# Mutating a minibinder against NAD(P)H dehydrogenase (quinone)

The target is NAD(P)H dehydrogenase (quinone) from Actinomycetes.

Target sequence: MSVVITGATGQLGRLVVEDLLVGGLPADQITATGRDTAKLADLSARGVSTARADFEDPASLKAAFRGADILLLVSSSEVGKRVDQHRNAVEAAEDAGVGHIVYTSVLGATESSLVLAPEHKATEEIILASGLTHTLLRNGWYSENYEQQLHQARETGTLLTSAGAGRVASASRPDYAAAAAAVLRDPAAHADAVYELSGDTAWTFDELAAAMAQALGREVALTNVTPEEHEAVLTGAGLDEGTARFVVGLDTGTREGELSSTTGELSRLIGRPTTPLVETLTTLV

Starting minibinder: KRLTFSEAIELFDKRIRDFSPDARKKLSFSFDYWYFVYVFDFDDEFDEEEVEKFIDAFFEKFNR

Structure prediction before any mutation:
Amino acid sequence: MSVVITGATGQLGRLVVEDLLVGGLPADQITATGRDTAKLADLSARGVSTARADFEDPASLKAAFRGADILLLVSSSEVGKRVDQHRNAVEAAEDAGVGHIVYTSVLGATESSLVLAPEHKATEEIILASGLTHTLLRNGWYSENYEQQLHQARETGTLLTSAGAGRVASASRPDYAAAAAAVLRDPAAHADAVYELSGDTAWTFDELAAAMAQALGREVALTNVTPEEHEAVLTGAGLDEGTARFVVGLDTGTREGELSSTTGELSRLIGRPTTPLVETLTTLV
Amino acid sequence: KRLTFSEAIELFDKRIRDFSPDARKKLSFSFDYWYFVYVFDFDDEFDEEEVEKFIDAFFEKFNR
């Protein structure tokens, strides 16, 4: 079996390769790809094959995908360019005769108001139109996405949010990687499946503050404000308007319940409970 | 070679160590959020050279 993984220079793609190796997939059956193969040297030293795959260079994609039984398309990191880049990858997968494509989409891709959802939806549509056997992994929120706020809480003793009473069913980045790896180990069982992946527990920001306090060994006070007050605090502290709006926009999605779904599909795919929030936060300290 | 989020912030803090205490607090706060937003969707960790480039870009954008 030949498994090709895009985005292996990123945290998710790298964790998928690691999960496959720990699970006993021979290293020479894994091809880790990225735009800069120098960043894959540590994986190569462990016997993983590496290849250059540049979403802006279709020939590189076709060459990297040649002979793949299954391709993991980890979504591109270049917001605004992803749909065209992913089209190049899907076309290259077709041209290379890839048997099965697995795509890292986003939770609720077809209905979500999250800023990232439109590009994921468009990519799903491209994959569906291709006729390739596929699996869509609609990943929910990473608990690691709170690392910046954890750093602020460590320095100030405060967690600032505009999420209101919104809940987040987060899981760890390794949990989502384990789900991708489970699909890659047994692709036939997941042919043409769509998975809504999220954490087992939908926590509140009060619970996040408590988890941060435990991880840091200090008190963390929650400051829960309106979106308008949130933006004003950030810009008043010197943050540019665009960055402040992005930060507030993430909490708006939380406030509106976009991140709260607990589907059970992630824990079922990985055969264990999802990683508790506090455990992930403790690894970030 | 790859820096964690905390290690990237430490590198920034070292770069501004000779600034006044008030300037260091404000700049570190701004860089912390700016770096978070920049790397959020990339799912990447960066080596020291790449983080230094982000720090340079930060100062060019904010004239600091």
């Amino acid at each position: 079996m030949s498994v090709v993984i895009t985005g292996a220079t990123g945290q998710l793609g790298r964790l998928v390769v690691e999960d496959l190796l720990v699970g006993g997939l021979p290293a020479d059956q894994i091809t880790a790809t990225g735009r800069d193969t120098a960043k894959l040297a540590d994986l190569s030293a462990r016997g993983v094959s590496t290849a250059r795959a540049d979403f802006e260079d279709p020939a590189s994609l076709k060459a990297a995908f040649r002979g793949a039984d299954i391709l993991l398309l980890v979504s591109s990191s270049e917001v605004g360019k992803r749909v065209d880049q992913h089209r190049n990858a899907v076309e290259a997968a077709e041209d290379a005769g890839v048997g099965h494509i697995v795509y890292t989409s986003v939770l609720g891709a077809t209905e979500s108001s999250l800023v990232l959802a439109p590009e994921h939806k468009a990519t799903e549509e491209i994959i569906l139109a291709s006729g390739l056997t596929h699996t869509l992994l609609r990943n929910g929120w990473y608990s690691e996405n709170y690392e910046q706020q954890l750093h602020q809480a460590r320095e100030t003793g405060t967690l600032l949010t505009s999420a209101g009473a919104g809940r987040v069913a987060s899981a760890s980045r390794p949990d989502y990687a384990a789900a991708a790896a489970a699909v890659l180990r047994d692709p036939a069982a997941h042919a043409d499946a769509v998975y809504e992946l999220s954490g087992d527990t939908a926590w509140t920001f009060d619970e996040l503050a408590a988890a941060m306090a435990q991880a840091l060994g200090r008190e963390v006070a929650l400051t829960n404000v309106t979106p308008e007050e949130h933006e004003a605090v950030l810009t008043g502290a010197g943050l540019d308007e665009g960055t402040a709006r992005f930060v507030v926009g993430l909490d708006t999605g939380t406030r509106e319940g976009e991140l709260s779904s607990t589907t059970g599909e992630l824990s079922r795919l990985i055969g264990r409970p999802t990683t508790p929030l506090v455990e992930t936060l403790t690894t970030l300290v | 070679k790859r820096l964690t989020f905390s290690e990237a912030i430490e590198l920034f803090d070292k770069r501004i160590r000779d600034f006044s205490p008030d300037a260091r607090k404000k700049l570190s706060f701004s860089f912390d959020y700016w770096y978070f937003v920049y790397v959020f969707d990339f799912d990447d960790e960066f080596d020291e050279e790449e983080v230094e480039k982000f720090i340079d870009a930060f100062f060019e954008k904010f004239n600091r």

Every structure and binding outcome here comes from computation, and none has been measured in an experiment.

## 1. Val39Asp

Q: What does Val39Asp do in the binder's second helix?

A: The variant ranks about the same as the starting design, which stays. Val39 has no steady contact with the target, and the aspartate only grazes target Gln11. A position this far from the action probably has little to gain or lose from a charge.

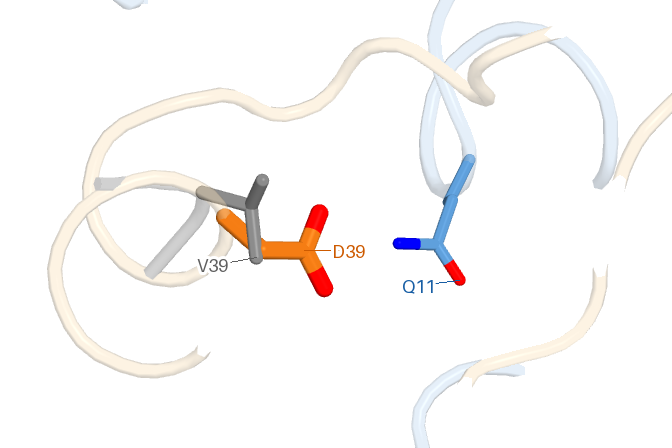
Val39Asp near target Gln11, with the old side chain in gray, the new one in orange and target residues in blue. These views use one predicted model apiece and draw its polar contacts as dashes; a bond that most other predictions lack is treated as absent in the text.

## 2. Phe42Ala, Asp44Arg and Glu45Ala

Q: How does the binder fare with Phe42Ala at the end of helix 2, plus Asp44Arg and Glu45Ala in the following loop?

A: It is expected to be a weaker binder, so all three are dropped. Ala42 still meets target Ser77, while Ala45 touches target Gly10 instead of Gln11. Asp44 only brushed the target, whereas Arg44 hydrogen-bonds to Gln11 through its own backbone and to the backbone of Ser77. The new bonds may not repay the loss of two larger side chains.

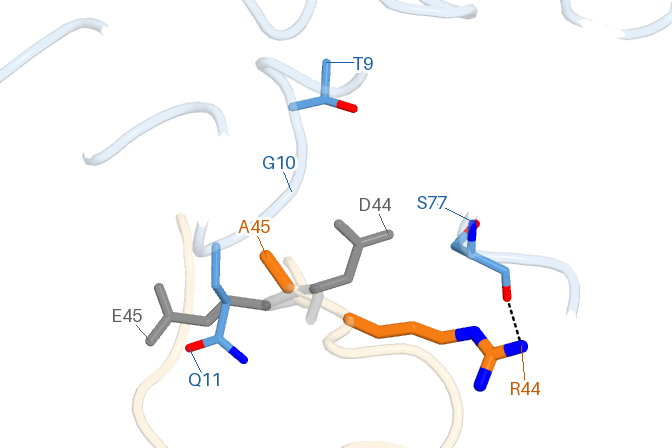
Asp44Arg and Glu45Ala with target Thr9, Gly10, Gln11 and Ser77.

## 3. Phe5Tyr

Q: Does Phe5Tyr, which adds a hydroxyl in helix 1, matter?

A: The modelled interface is essentially unchanged, and Phe5 stays. Both rings lie against target Glu147 and Gln148, though tyrosine loses the contact with His151. This polar patch seems to accept either aromatic residue.

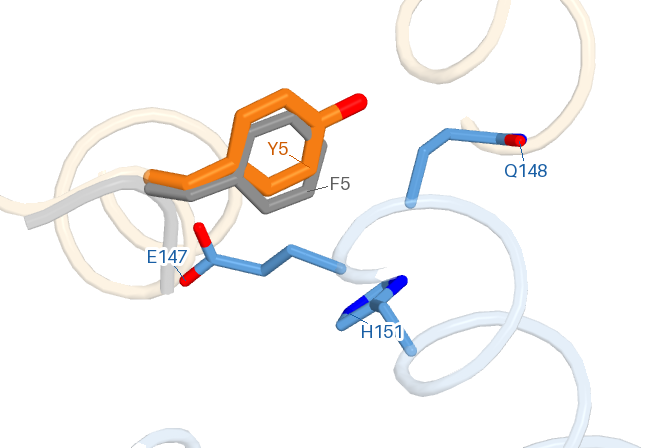
Phe5Tyr beside target Glu147, Gln148 and His151.

## 4. Phe36Ile

Q: What happens with Phe36Ile, in helix 2?

A: The variant ranks far worse and is discarded. Phe36 rests against target Gln148 and Leu250, but with isoleucine the binder can no longer be placed reliably. Both residues are hydrophobic, so shape is the likelier cause: a short side chain that branches near the backbone may not span this gap.

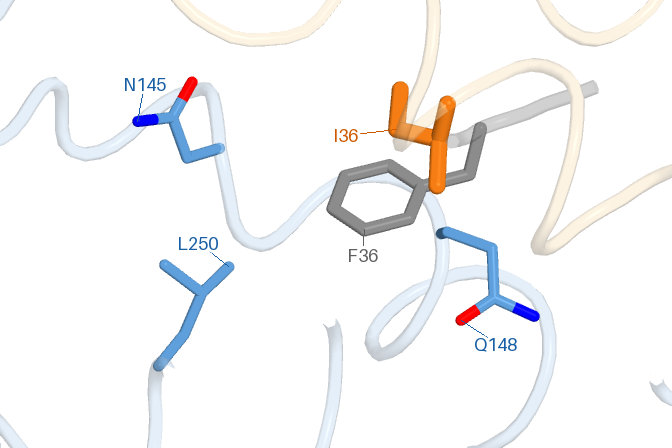
Phe36Ile with target Asn145, Gln148 and Leu250.

## 5. Phe29Asn

Q: And Phe29Asn, earlier in the same helix?

A: This mutation is predicted to destabilize the complex severely, so Phe29 remains. Its ring contacts target Gln152, Leu234 and Ala237, while the asparagine variant has no dependable binding geometry. A small polar amide is probably a poor cover for the nonpolar leucine and alanine.

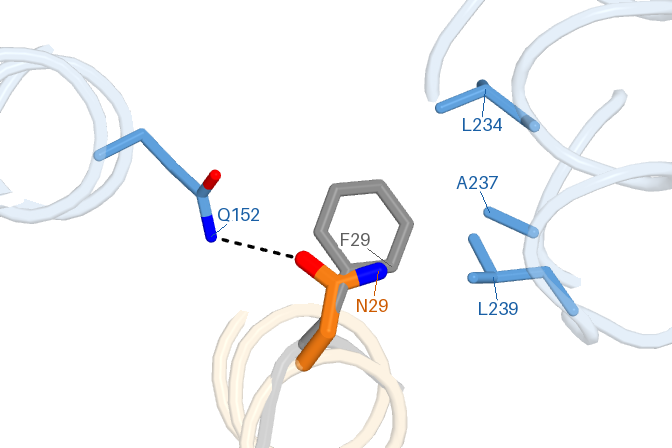
Phe29Asn with target Gln152, Leu234, Ala237 and Leu239.

## 6. Phe5Tyr, Phe36His and Asp44Glu

Q: What comes of combining Phe5Tyr, Phe36His and Asp44Glu?

A: The modelled interface deteriorates, and the starting design holds. Glu44 gains a salt bridge with target Arg35 and a hydrogen bond to Ser77. Tyr5 again loses target His151, and His36 keeps Gln148 but gives up Leu250. Losing that hydrophobic contact could be costly, although the effect of histidine is not isolated here.

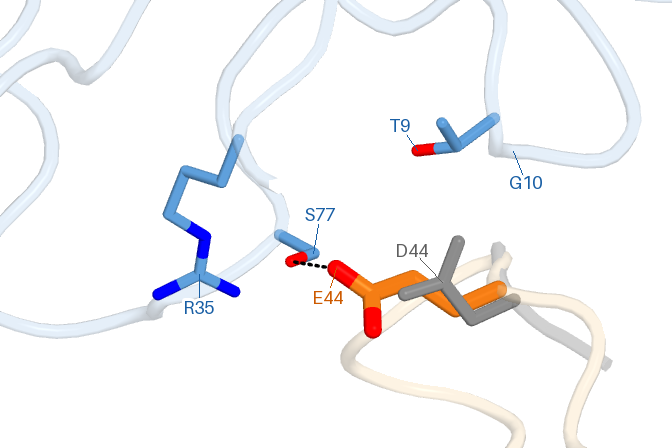
Asp44Glu with target Thr9, Gly10, Arg35 and Ser77.

## 7. Phe5Leu and Phe42Thr

Q: What if two rings are replaced, through Phe5Leu and Phe42Thr?

A: The result is expected to be a much weaker binder and is set aside. Leu5 keeps target Glu147 and Gln148 but not His151, and Thr42 still touches target Ser77. Tyrosine lost the same His151 contact without penalty, so the contacts do not explain a drop this large.

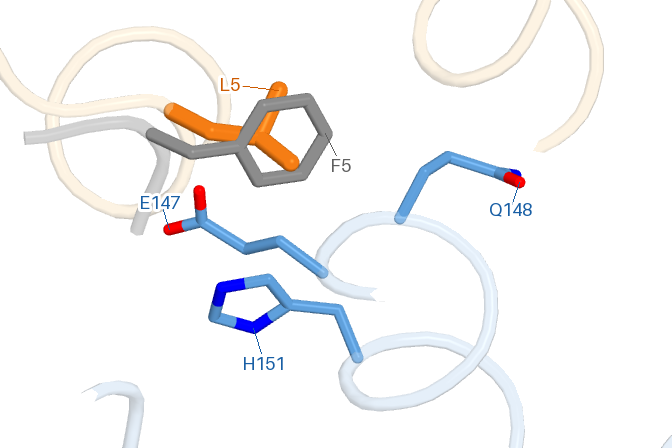
Phe5Leu beside target Glu147, Gln148 and His151.

## 8. Ser6Leu, Phe36Trp and Phe40Tyr

Q: How do three larger side chains, from Ser6Leu, Phe36Trp and Phe40Tyr, affect the complex?

A: Its predicted stability hardly moves, and none is kept. Leu6 reaches target His151, where serine was only at the fringe of the interface. Trp36 preserves the contacts with target Gln148 and Leu250. Tyr40 trades the phenylalanine's contacts with target Trp141, Phe246 and Leu250 for a hydrogen bond to Gln11. Gains and losses may be cancelling.

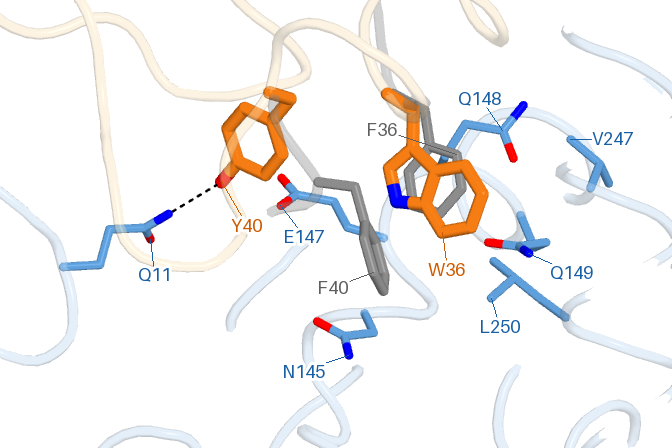
Phe36Trp and Phe40Tyr with target Gln11, Asn145, Glu147, Gln148, Gln149, Val247 and Leu250.

## 9. Arg2Glu, Glu50Leu and Phe62Leu

Q: What is the effect of Arg2Glu near the N-terminus, with Glu50Leu and Phe62Leu in helix 3?

A: The variant ranks level with the starting design, which is retained. Glu2 loses the arginine's hydrogen bond to the backbone of target Lys39, but also ends a like-charge approach to target Arg14. Leu50 cannot keep the salt bridge with Lys39, and Leu62 lets go of target Asp240. These outlying contacts appear to contribute little overall.

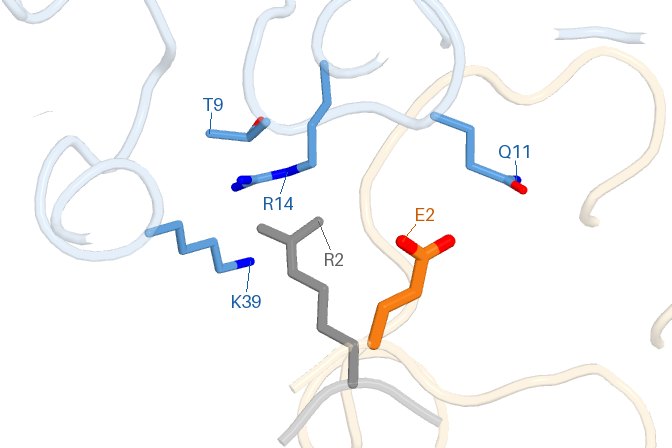
Arg2Glu with target Thr9, Gln11, Arg14 and Lys39.

## 10. Ile9His, Trp34Leu and Asp44Arg

Q: Where do Ile9His in helix 1, Trp34Leu in helix 2 and Asp44Arg in the loop leave the design?

A: It ranks far worse, and the mutations are rejected. Ile9 sat against target His151, while Trp34 and Asp44 only skimmed the target. The variant's placement is too uncertain to read new contacts. A polar residue at 9 or a lost tryptophan might disturb the binder's own fold, but no single cause can be assigned.

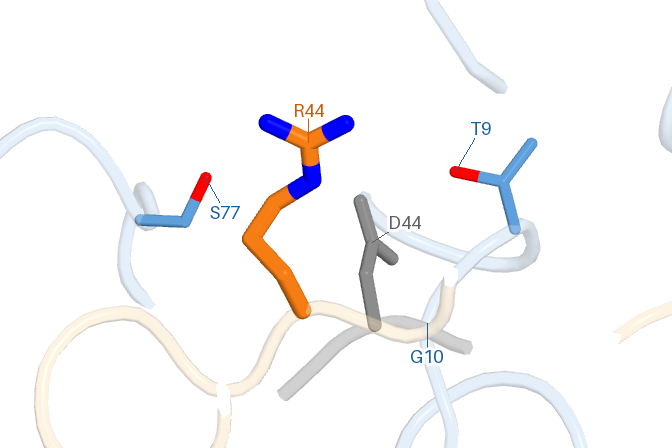
Asp44Arg with target Thr9, Gly10 and Ser77, with the variant laid onto the earlier design's pose.

## 11. Asp44Glu

Q: What does Asp44Glu do alone?

A: It is predicted to destabilize the complex, so Asp44 stays. Aspartate lies lightly beside target Thr9 and Gly10, while the longer glutamate forms a salt bridge with target Lys39. The contacts do not account for the decline, but an exposed salt bridge competes with water and need not be a net gain.

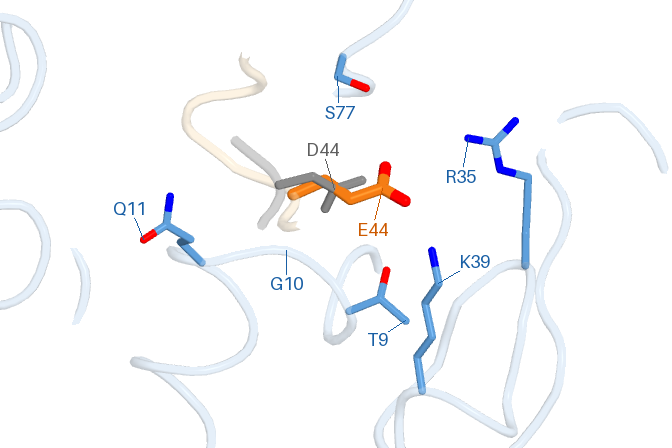
Asp44Glu with target Thr9, Gly10, Gln11, Arg35, Lys39 and Ser77.

## 12. Ser30Val and Asp41Leu

Q: What follows when Ser30Val and Asp41Leu make helix 2 more hydrophobic?

A: The modelled interface improves, making this the best design so far. Val30 settles against target Gly238 and Leu239, which serine scarcely reached. Leu41 gives up the aspartate's salt bridge with target Arg82 and its contact with Leu116, and meets Phe246 instead. Covering nonpolar surface plausibly outweighs the lost charge pair, though the credit belongs to the two mutations together.

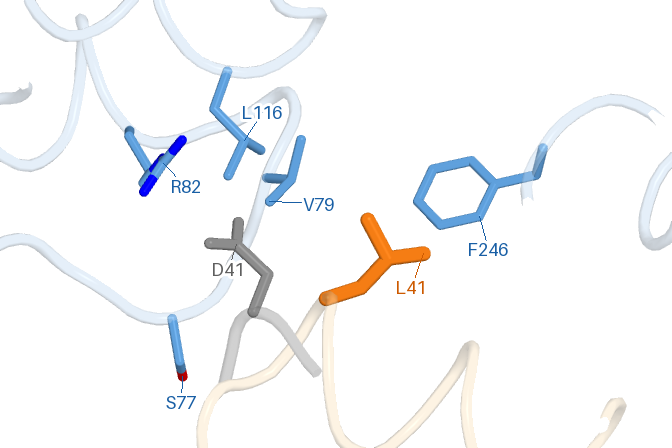
Asp41Leu with target Ser77, Val79, Arg82, Leu116 and Phe246.

## 13. Phe36His and Lys61Leu

Q: On this new background, what do Phe36His and the helix 3 mutation Lys61Leu do?

A: The variant is expected to be a far weaker binder than the best design so far, and is dropped. His36 again holds target Gln148 without Leu250, and Leu61 loses the lysine's contact with target Asp240. The binder's Ile9 and Phe29 also lose target His151 and Gln152, respectively. Both variants containing His36 decline, which suggests, without proving, that it is too polar here.

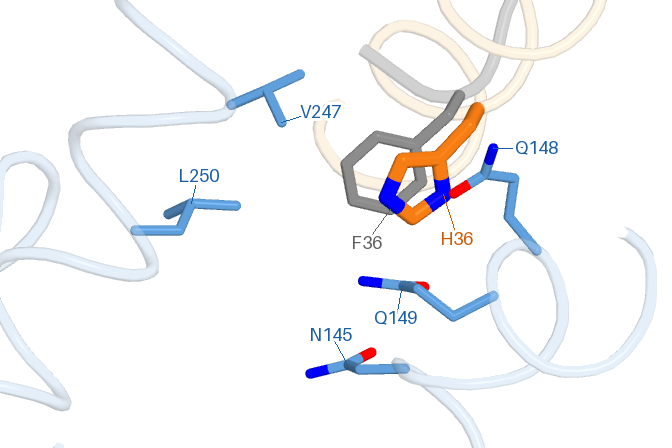
Phe36His with target Asn145, Gln148, Gln149, Val247 and Leu250.

## 14. Phe29Ile and Phe36Ile

Q: How does the design respond to Phe29Ile together with Phe36Ile?

A: The modelled interface deteriorates sharply, so both phenylalanines stay. No reliable arrangement replaces the contacts of Phe29 with target Gln152, Leu234 and Ala237, or of Phe36 with Gln148 and Leu250. Phe36Ile alone had a similar effect, so this says little about isoleucine at 29.

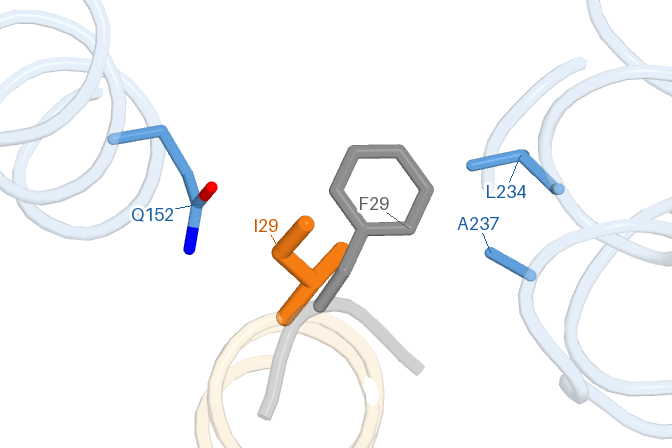
Phe29Ile with target Gln152, Leu234 and Ala237.

## 15. Phe40Ile

Q: What about the same substitution further along helix 2, Phe40Ile?

A: This mutation is predicted to stabilize the complex and joins the best design so far. Ile40 touches the same target residues as Phe40: Trp141, Asn145, Phe246 and Leu250. Elsewhere, binder Asp32 shifts its hydrogen bond from target Gln148 to His151, and binder Tyr35 comes against Gln148. The smaller side chain may let the helix seat better while still covering the hydrophobic patch.

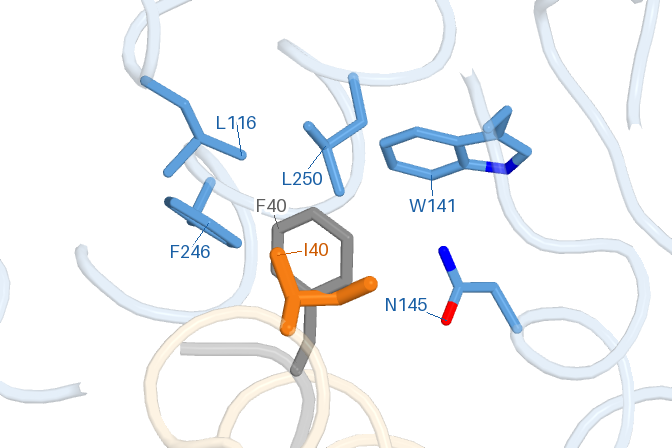
Phe40Ile with target Leu116, Trp141, Asn145, Phe246 and Leu250.

## 16. Ile9Val, Phe36Met and Phe42Thr

Q: What do Ile9Val, Phe36Met and Phe42Thr do together?

A: The variant ranks better, and all three are carried forward. Val9 keeps target His151, and Thr42 keeps Ser77 while losing Glu78. Met36 retains target Gln148 and Val247, gains Gln149, and releases Asn145 and Leu250. Binder Arg2 also gains a salt bridge with target Asp42.

Long, unbranched and nonpolar, methionine may fit where isoleucine and histidine do not, and contact with Leu250 itself appears dispensable. Still, no mutation here is isolated, and Phe42Thr also appeared in a much poorer variant.

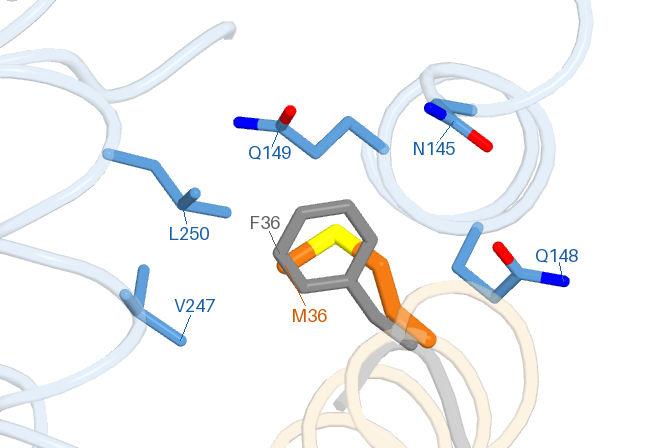
Phe36Met with target Asn145, Gln148, Gln149, Val247 and Leu250.

## What this target wants

The best design overall is variant 16, carrying Ile9Val, Ser30Val, Phe36Met, Phe40Ile, Asp41Leu and Phe42Thr. It ranks far better than the start, and its interface is predicted with confidence.

Final sequence: KRLTFSEAVELFDKRIRDFSPDARKKLSFVFDYWYMVYVILTDDEFDEEEVEKFIDAFFEKFNR

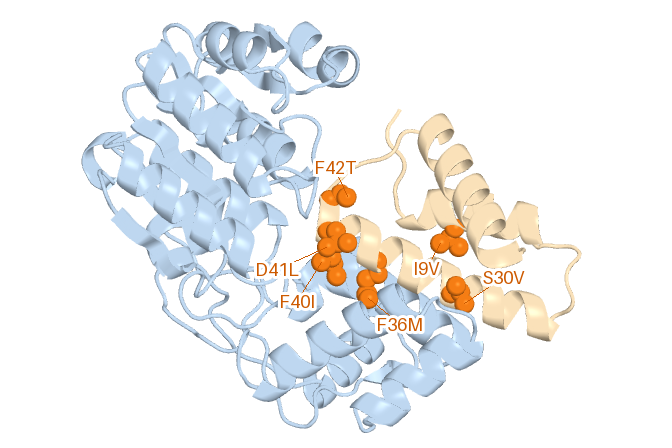
The final complex, with the target in pale blue, the binder in pale orange and the side chains that differ from the start as orange spheres.

The predictions favor a hydrophobic face on binder helix 2. Keep Phe29 against target Leu234 and Ala237, a small nonpolar residue at 30 beside Leu239, and leucine at 41 against Val79 and Phe246. Position 36 appears to need a long or large hydrophobic side chain such as methionine, phenylalanine or tryptophan, while position 40 prefers compact isoleucine to phenylalanine. Binder Tyr33 and Val37, never mutated, complete this face.

Around it, binder Phe5 or Tyr5 lies on target Glu147 and Gln148, and a nonpolar residue at 9 meets His151. Binder Asp32 hydrogen-bonds to target His151 and Gln152, and Asp43 pairs with target Arg173, though neither aspartate was varied.

The predictions argue against asparagine at 29, isoleucine at 36 and glutamate at 44, and less directly against histidine at 36 and arginine at 44. They favor well-fitted nonpolar side chains along helix 2 over extra salt bridges at the rim.